The target was a CdiI immunity protein domain-containing protein from Pseudomonas.

Target sequence: MKNKPSMSIIRGLLFTYDIENTDDLEREKLIASKDINNERELIKLFDELTKPEFLAYTKTEQEWFIDSITHFLATNDSFDAVFKNMATYFSAPVIDQKKFMHVLLSCLKNYYYTPNSES

Starting minibinder: MLTEEERRRRRRAENLYWVLRFELGASPSDPERLREAVAAKSDEELEELEQIAEVFDPDDDYADFAEAVLEFVREAREARRQ

Predicted starting complex, target first:
């Protein structure tokens, strides 16, 4: 099944970090504790909170996320559709949205190809 | 008590539900507003809504909402076929 690239599905993946996601105080504290503008800290946050949710999607859906991010980075589109209306538990705004998305893409590819990499 | 895998599936369903809610600006409690919101979408946007709504499994939380969105997408497409 081929799905068209979607900013909306990318935002769905990032709902983990949205303030409407209110059911886990420890997750909120973890999110707020990381400097999401520091690549190493951002990777750790994605490994802990995004990886398990991403792996709950089917392989086809995982490919959809990866293909969507790849597409919008390649076309040099703004990610305002993702970030503009997203209120997050992050302790600071995302300074460089494209850098954030490059880091996310790299992490998702790793999760997709090596879902049990901690082995 | 939920298994960790079941918690992840519920989180996935909630994430997808909020995607549809944000795109449509309408909730399941207002089906007339939901129908109008879907009817206002372009053909490309209807295709995107369909793709998102089809991700839901029948057993997921909010699966009824996803089905309503799909029904309204079908209605909007039918209305456009003169």
């Amino acid at each position: 099944m081929k799905n068209k690239p979607s900013m909306s599905i990318i935002r769905g993946l990032l709902f983990t970090y949205d303030i409407e996601n209110t059911d886990d105080l420890e997750r909120e504290k973890l999110i707020a504790s990381k400097d999401i503008n520091n690549e190493r800290e951002l990777i750790k946050l994605f490994d802990e909170l995004t990886k398990p949710e991403f792996l709950a999607y089917t392989k086809t859906e995982q490919e959809w996320f990866i293909d969507s991010i790849t597409h919008f980075l390649a076309t040099n589109d703004s990610f305002d559709a993702v970030f503009k209306n997203m209120a997050t538990y992050f302790s600071a705004p995302v300074i460089d949205q494209k850098k954030f998305m490059h880091v996310l893409l790299s992490c998702l590819k790793n999760y997709y190809y090596t879902p049990n990499s901690e082995s | 008590m939920l298994t960790e895998e079941e918690r992840r599936r519920r989180r996935r369903a909630e994430n997808l539900y909020w995607v549809l809610r944000f795109e449509l600006g309408a909730s399941p409690s207002d089906p007339e507003r939901l129908r109008e919101a879907v009817a206002a979408k372009s053909d490309e946007e209807l295709e995107e809504l369909e793709q998102i709504a089809e991700v839901f499994d029948p057993d997921d939380d909010y699966a009824d909402f996803a089905e309503a969105v799909l029904e309204f997408v079908r209605e909007a497409r039918e209305a456009r076929r003169q």

All structures and binding outcomes described here were computed rather than measured.

The first variant combined E14Y, E47K and E48H. In the starting binder, E14 on helix 1 rested against target F15, while on helix 3, E47 grazed target K4 and E48 hydrogen-bonded to target S6. This was predicted to be a weaker binder than the start, which remained the working design. No reliable bound structure emerged, so the loss could not be traced to any one mutation.

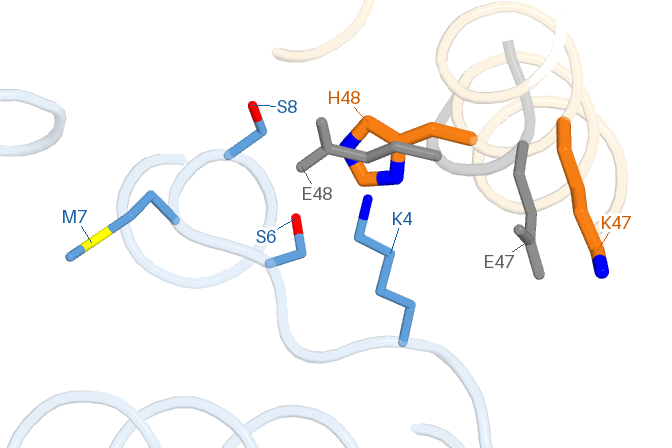
Binder E48H and E47K beside target K4, S6, M7 and S8, with old side chains gray, new ones orange and target residues blue. These views use one predicted model apiece and draw its polar contacts as dashes; only those that persist from model to model count as bonds in the text.

Next came F22Q, Q51E and V55L. Binder F22 lay against target R11, Q51 touched target N3 and W64 and hydrogen-bonded to the K4 backbone, and V55 met target E61 and W64. The computed outcome was a loss of binding. The variant could not be placed with confidence, and the missing ring, added charge or larger side chain could each have contributed.

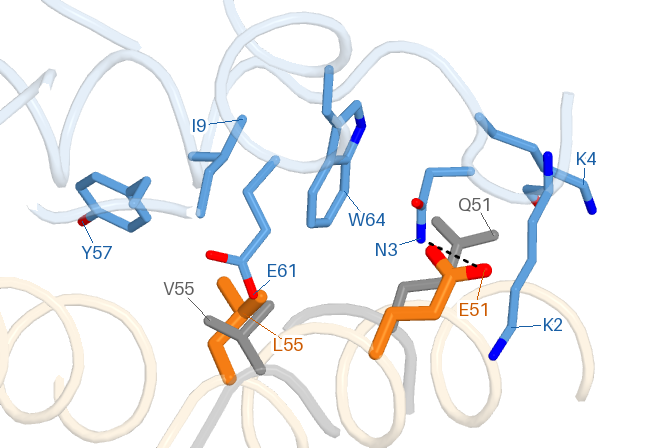
Binder Q51E and V55L among target N3, K4, E61 and W64.

R12Y changed a helix 1 arginine that leaned on target Y57 and formed a salt bridge with target E61. Grafting it onto the working design greatly loosened the predicted grip. There was no dependable pose to inspect, but a broad, rigid ring may have been hard to accommodate where a flexible side chain had fitted.

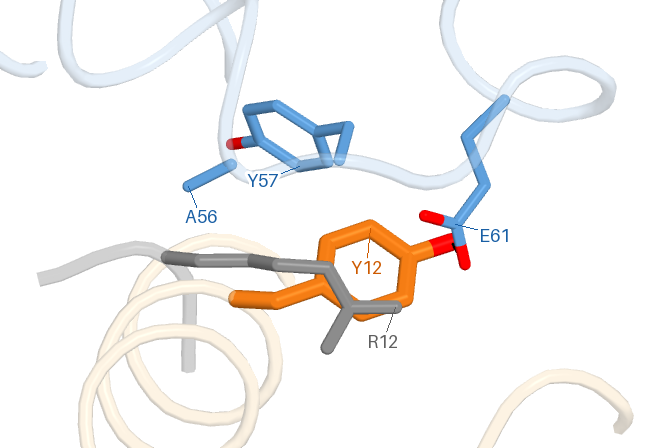
Binder R12Y near target A56, Y57 and E61.

V19A shortened a helix 1 side chain that pressed against target S8. With it introduced, the predicted verdict was a large improvement, and this became the working design. A19 only brushed target S8, I9 and G12, while binder E48 gained a hydrogen bond to the target S8 backbone. The branched valine had probably crowded the target helix, and alanine let the surfaces settle together.

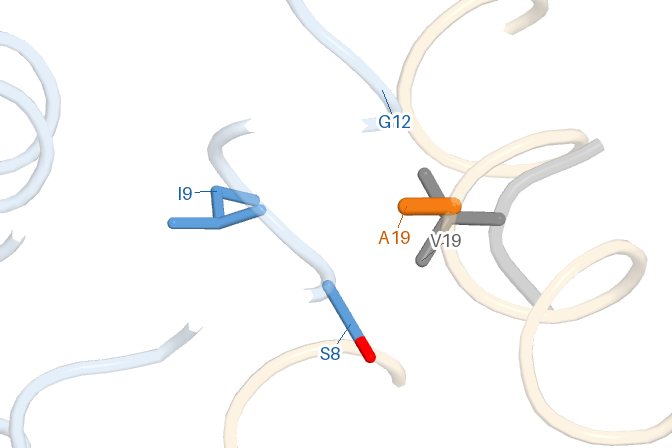
Binder V19A opposite target S8, I9 and G12.

D43P replaced a helix 3 residue that had no consistent contact with the target. The modelled association was about as strong as in the working design, and the mutation was not kept. Proline did not engage the target either, and although it often disrupts helices, it seemed tolerated here.

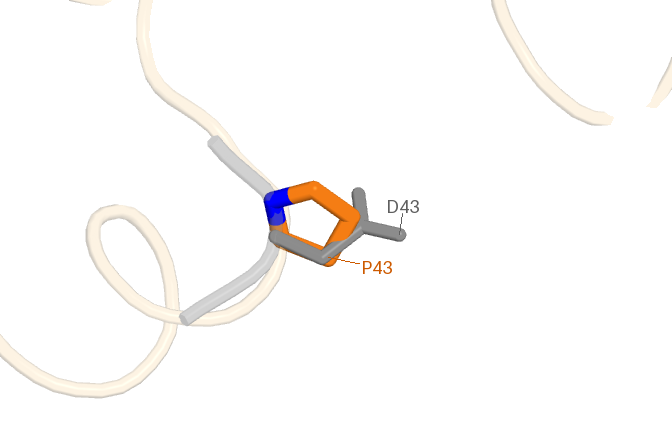
Binder D43P, with no target residue close enough to draw.

N15A removed the helix 1 amide that hydrogen-bonded to target E53. The variant was predicted to associate far less readily than the working design. A15 made only glancing contact with target G12 and Y57. Binder F22 shifted from target F15 toward M7, S8 and A81, and binder E48 lost its new backbone hydrogen bond, suggesting that the asparagine had helped position the whole binder.

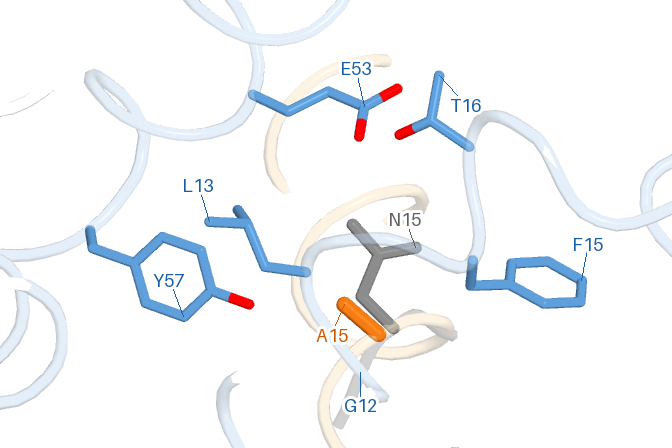
Binder N15A among target G12, F15, T16, E53 and Y57.

R12Y was then combined with A19R and E47Q. Binder R12 had contacted target Y57 and E61, A19 had skimmed target S8, I9 and G12, and E47 had formed a salt bridge with target K4. This made a far weaker predicted binder, with no trustworthy pose. Tyrosine had already been costly alone, and arginine probably overfilled the space at position 19.

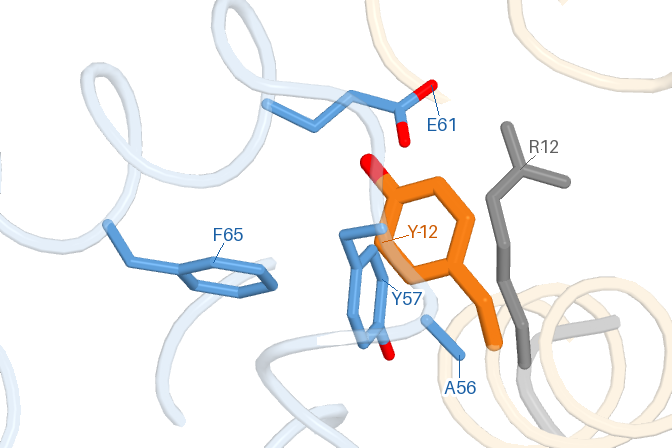
Binder R12Y, laid onto the earlier design's pose, near target A56, Y57, E61 and F65.

Another variant joined N15A to Q51E and I52L. Binder N15 had bonded to target E53, Q51 had engaged target N3, K4 and W64, and I52 had nestled against target S8, I9 and W64. The outcome was a large predicted loss of binding, and no convincing complex was obtained. N15A might have been enough to explain it, leaving the other mutations hard to judge.

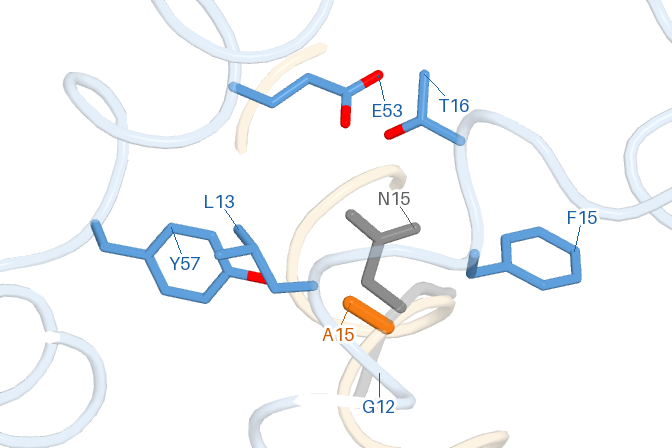
Binder N15A beside target G12, L13, T16 and E53.

A19V, R21Q and F22E all fell on helix 1. Binder A19 sat lightly against target S8, I9 and G12, R21 had no steady partner, and F22 covered target R11, F15 and D18. Together the mutations sharply loosened the modelled grip. V19 pressed on target S8 again, E22 formed a salt bridge with target R11, and binder E14 lost target F15. The new charge pair apparently could not offset renewed crowding and perhaps the missing ring.

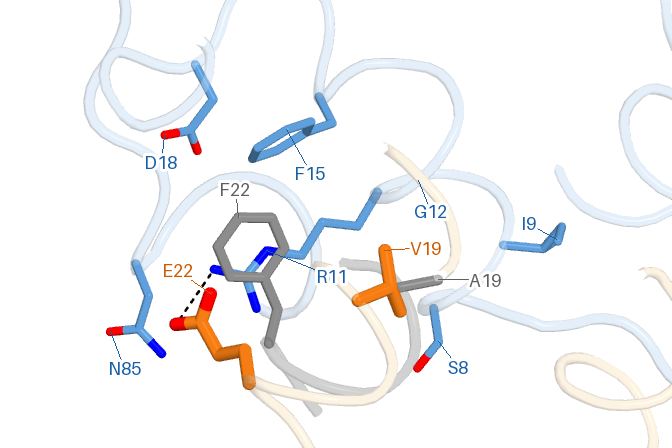
Binder F22E and A19V near target S8, R11, G12, F15 and D18.

N15Q, A19N and E47W altered the binder's hydrogen bond to target E53, its close approach to target S8, I9 and G12, and its salt bridge to target K4, respectively. The predicted verdict was severe impairment, with no credible bound arrangement. All three side chains grew, and the earlier results made crowding at position 19 a plausible contributor.

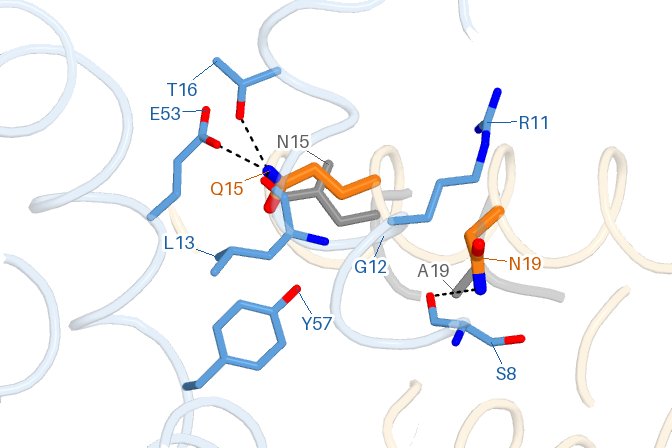
Binder N15Q and A19N facing target S8, G12, T16 and E53.

R8I, E44D and V55M came next. Binder R8 had rested on target A56, E44 had scarcely reached target K4, and V55 had touched target E61. This variant's predicted bond with the target was stronger, and it became the working design. I8 lay on target P52, D44 formed a salt bridge with target K4, and M55 reached target Y57, E61, W64 and F65. Binder N15 also gained a hydrogen bond to target T16, though binder R11 lost its salt bridge to target E53. A flexible methionine filling an aromatic patch was an attractive explanation, but its share of the gain was not isolated.

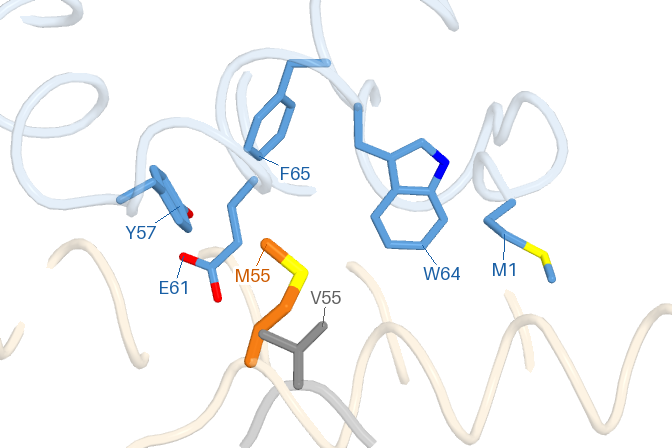
Binder V55M among target Y57, E61, W64 and F65.

R12V, W18A and Q51R were made on that background. Binder R12 had touched target A56 and Y57 and paired with E61, W18 had lain over target F15 and E20, and Q51 had contacted target N3 and W64. The result was a stronger predicted binder, and all three mutations were carried forward. V12 fitted against target E53 and Y57, A18 retained target F15, and R51 kept the glutamine's partners. Binder R21 gained a salt bridge to target E20, perhaps using room the tryptophan had vacated. No single mutation could be credited, but the salt bridge to target E61 was evidently dispensable here.

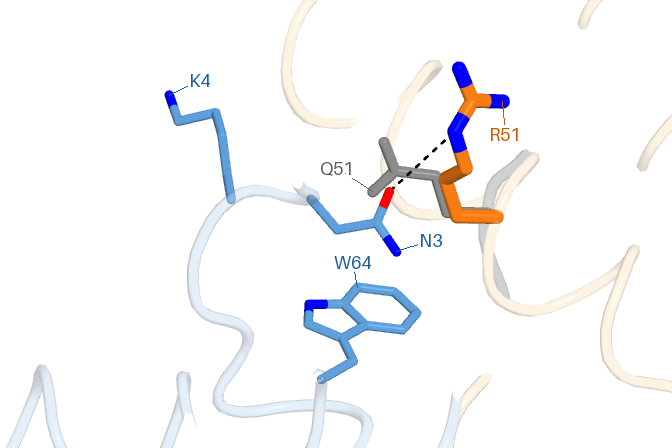
Binder Q51R beside target N3, K4 and W64.

E48S shortened the binder glutamate that touched and hydrogen-bonded to target S6. The outcome was no real change in predicted binding, so E48 stayed. S48 had no lasting target contact, while binder E23 settled against target S8. The lost hydrogen bond may have been worth little, as often happens where water competes for the same groups.

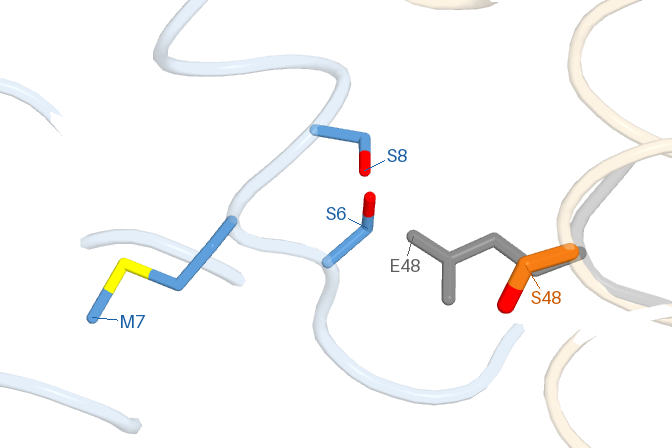
Binder E48S near target S6, M7 and S8.

N15D, F22Q and E48R were introduced together. Binder N15 by then hydrogen-bonded to target T16 and E53, F22 sat among target M7, S8, R11, A81, V82 and N85, and E48 held target S6. The combination left a much looser predicted grip and no reliable pose. Aspartate could have repelled target E53, and glutamine was probably a poor substitute for the ring in a partly nonpolar pocket.

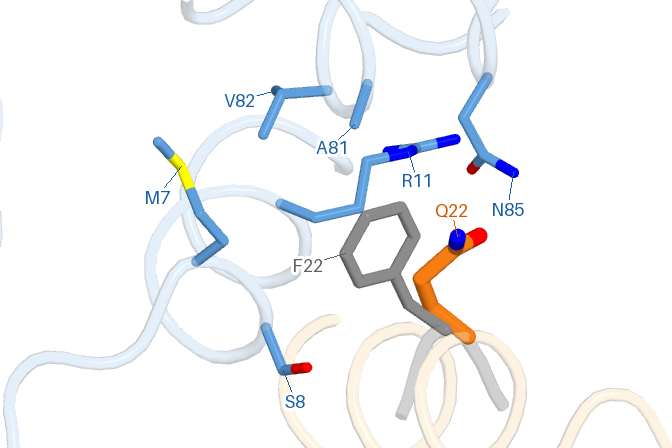
Binder F22Q, laid onto the earlier design's pose, among target M7, S8, R11, A81, V82 and N85.

I8L moved the branch point of a binder side chain resting on target P52 and E53. The computed verdict was essentially no change, and isoleucine was retained. Leucine reached the same residues, suggesting that this spot accepted either aliphatic shape.

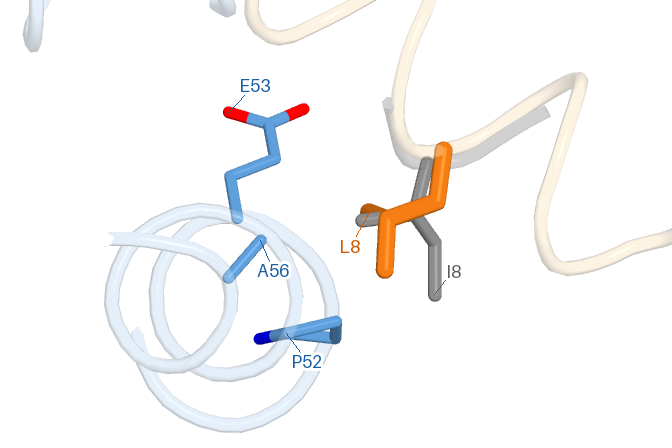
Binder I8L beside target P52, E53 and A56.

D44E restored the original glutamate where the binder's aspartate formed a salt bridge with target K4. Predicted binding was about as strong as in the working design, which kept D44. E44 hardly reached the lysine, so that salt bridge seemed to add little, and the earlier gain more likely came from R8I, V55M or both.

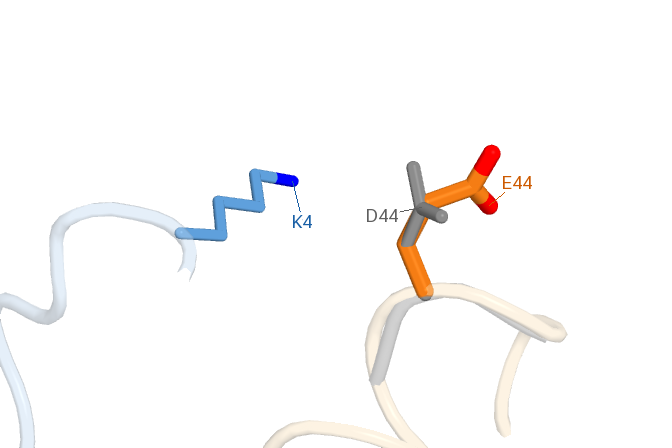
Binder D44E near target K4.

F22R, E48M and I52Y changed the binder's ring in the pocket around target M7 and V82, its hydrogen bond to target S6, and its contact with target I9 and W64. This variant was expected to associate far less readily. R22 turned to form salt bridges with target D18 and E20 and a hydrogen bond to the N85 backbone, M48 met target S8, and Y52 lay on target S8 and I9. Binder R11, E14 and N15 all lost contacts, so emptying the pocket or adding bulk at position 52 may have unseated helix 1.

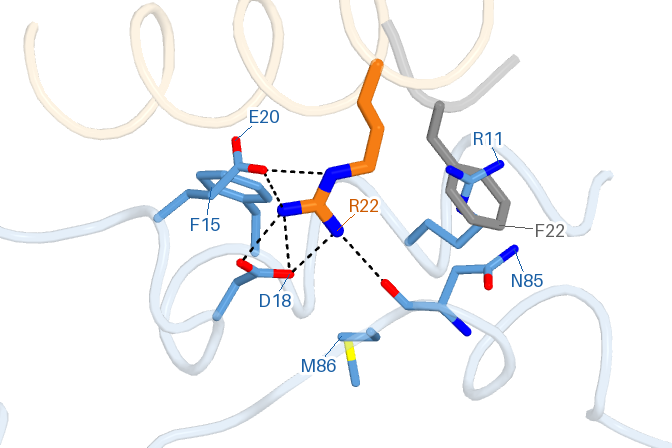
Binder F22R, with the old binder laid onto the new pose, near target R11, D18, E20 and N85.

V12R, N15A and F22G replaced the binder valine against target E53 and Y57, the asparagine bonded to target T16 and E53, and the phenylalanine in the target's pocket. The predicted outcome was a large loss of binding. R12 regained its salt bridge to target E61, but A15 kept only target G12, G22 just grazed target R11, and binder M55 lost target F65. Losing both the amide and the ring probably outweighed the restored charge pair.

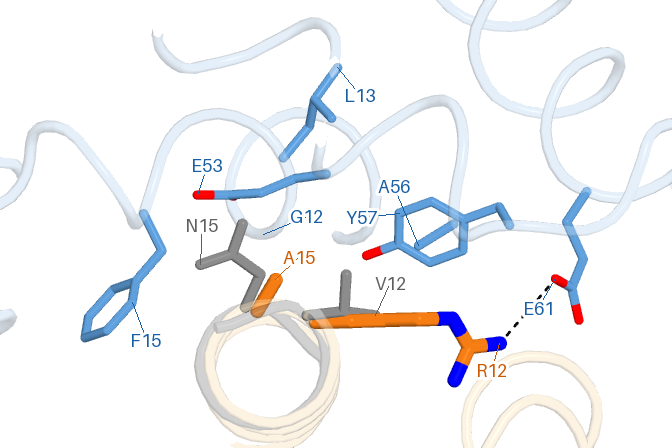
Binder N15A and V12R near target G12, E53, A56, Y57 and E61.

The best design overall was the one produced by adding R12V, W18A and Q51R to the earlier V19A, R8I, E44D and V55M. It had a confidently modelled interface and was predicted to bind far better than the start.

Final sequence: MLTEEERIRRRVAENLYAALRFELGASPSDPERLREAVAAKSDDELEELERIAEMFDPDDDYADFAEAVLEFVREAREARRQ

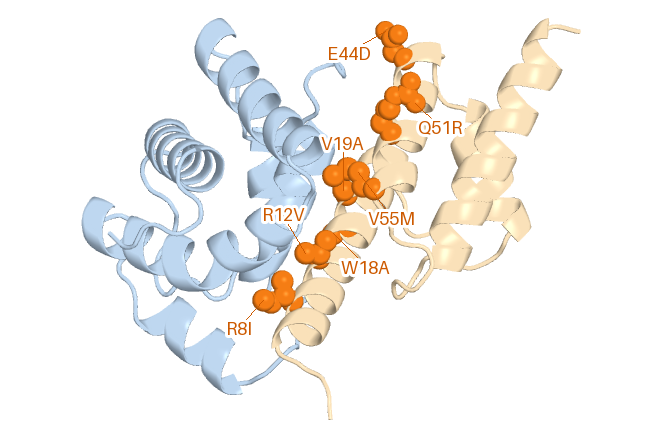
The whole final complex, with the target pale blue, the binder pale orange and side chains that differ from the start as orange spheres.

Against this target, the predictions favored a close-fitting helix 1. The clearest preferences were a small residue at binder position 19, opposite target S8 and G12, and asparagine at 15, hydrogen-bonded to target T16 and E53. On the less direct evidence of combined mutations, they favored phenylalanine at 22 in the pocket around target M7, R11 and V82, isoleucine at 52 against target I9 and W64, and methionine at 55 among target Y57, W64 and F65. Aliphatic residues suited binder positions 8 and 12, and alanine at 18 and arginine at 51 were accommodated, while the polar contacts at 44 and 48 mattered little. The predictions argued against tyrosine at 12, anything bulkier than alanine at 19, and replacing binder N15 or F22, even when a charged residue at 22 brought new salt bridges.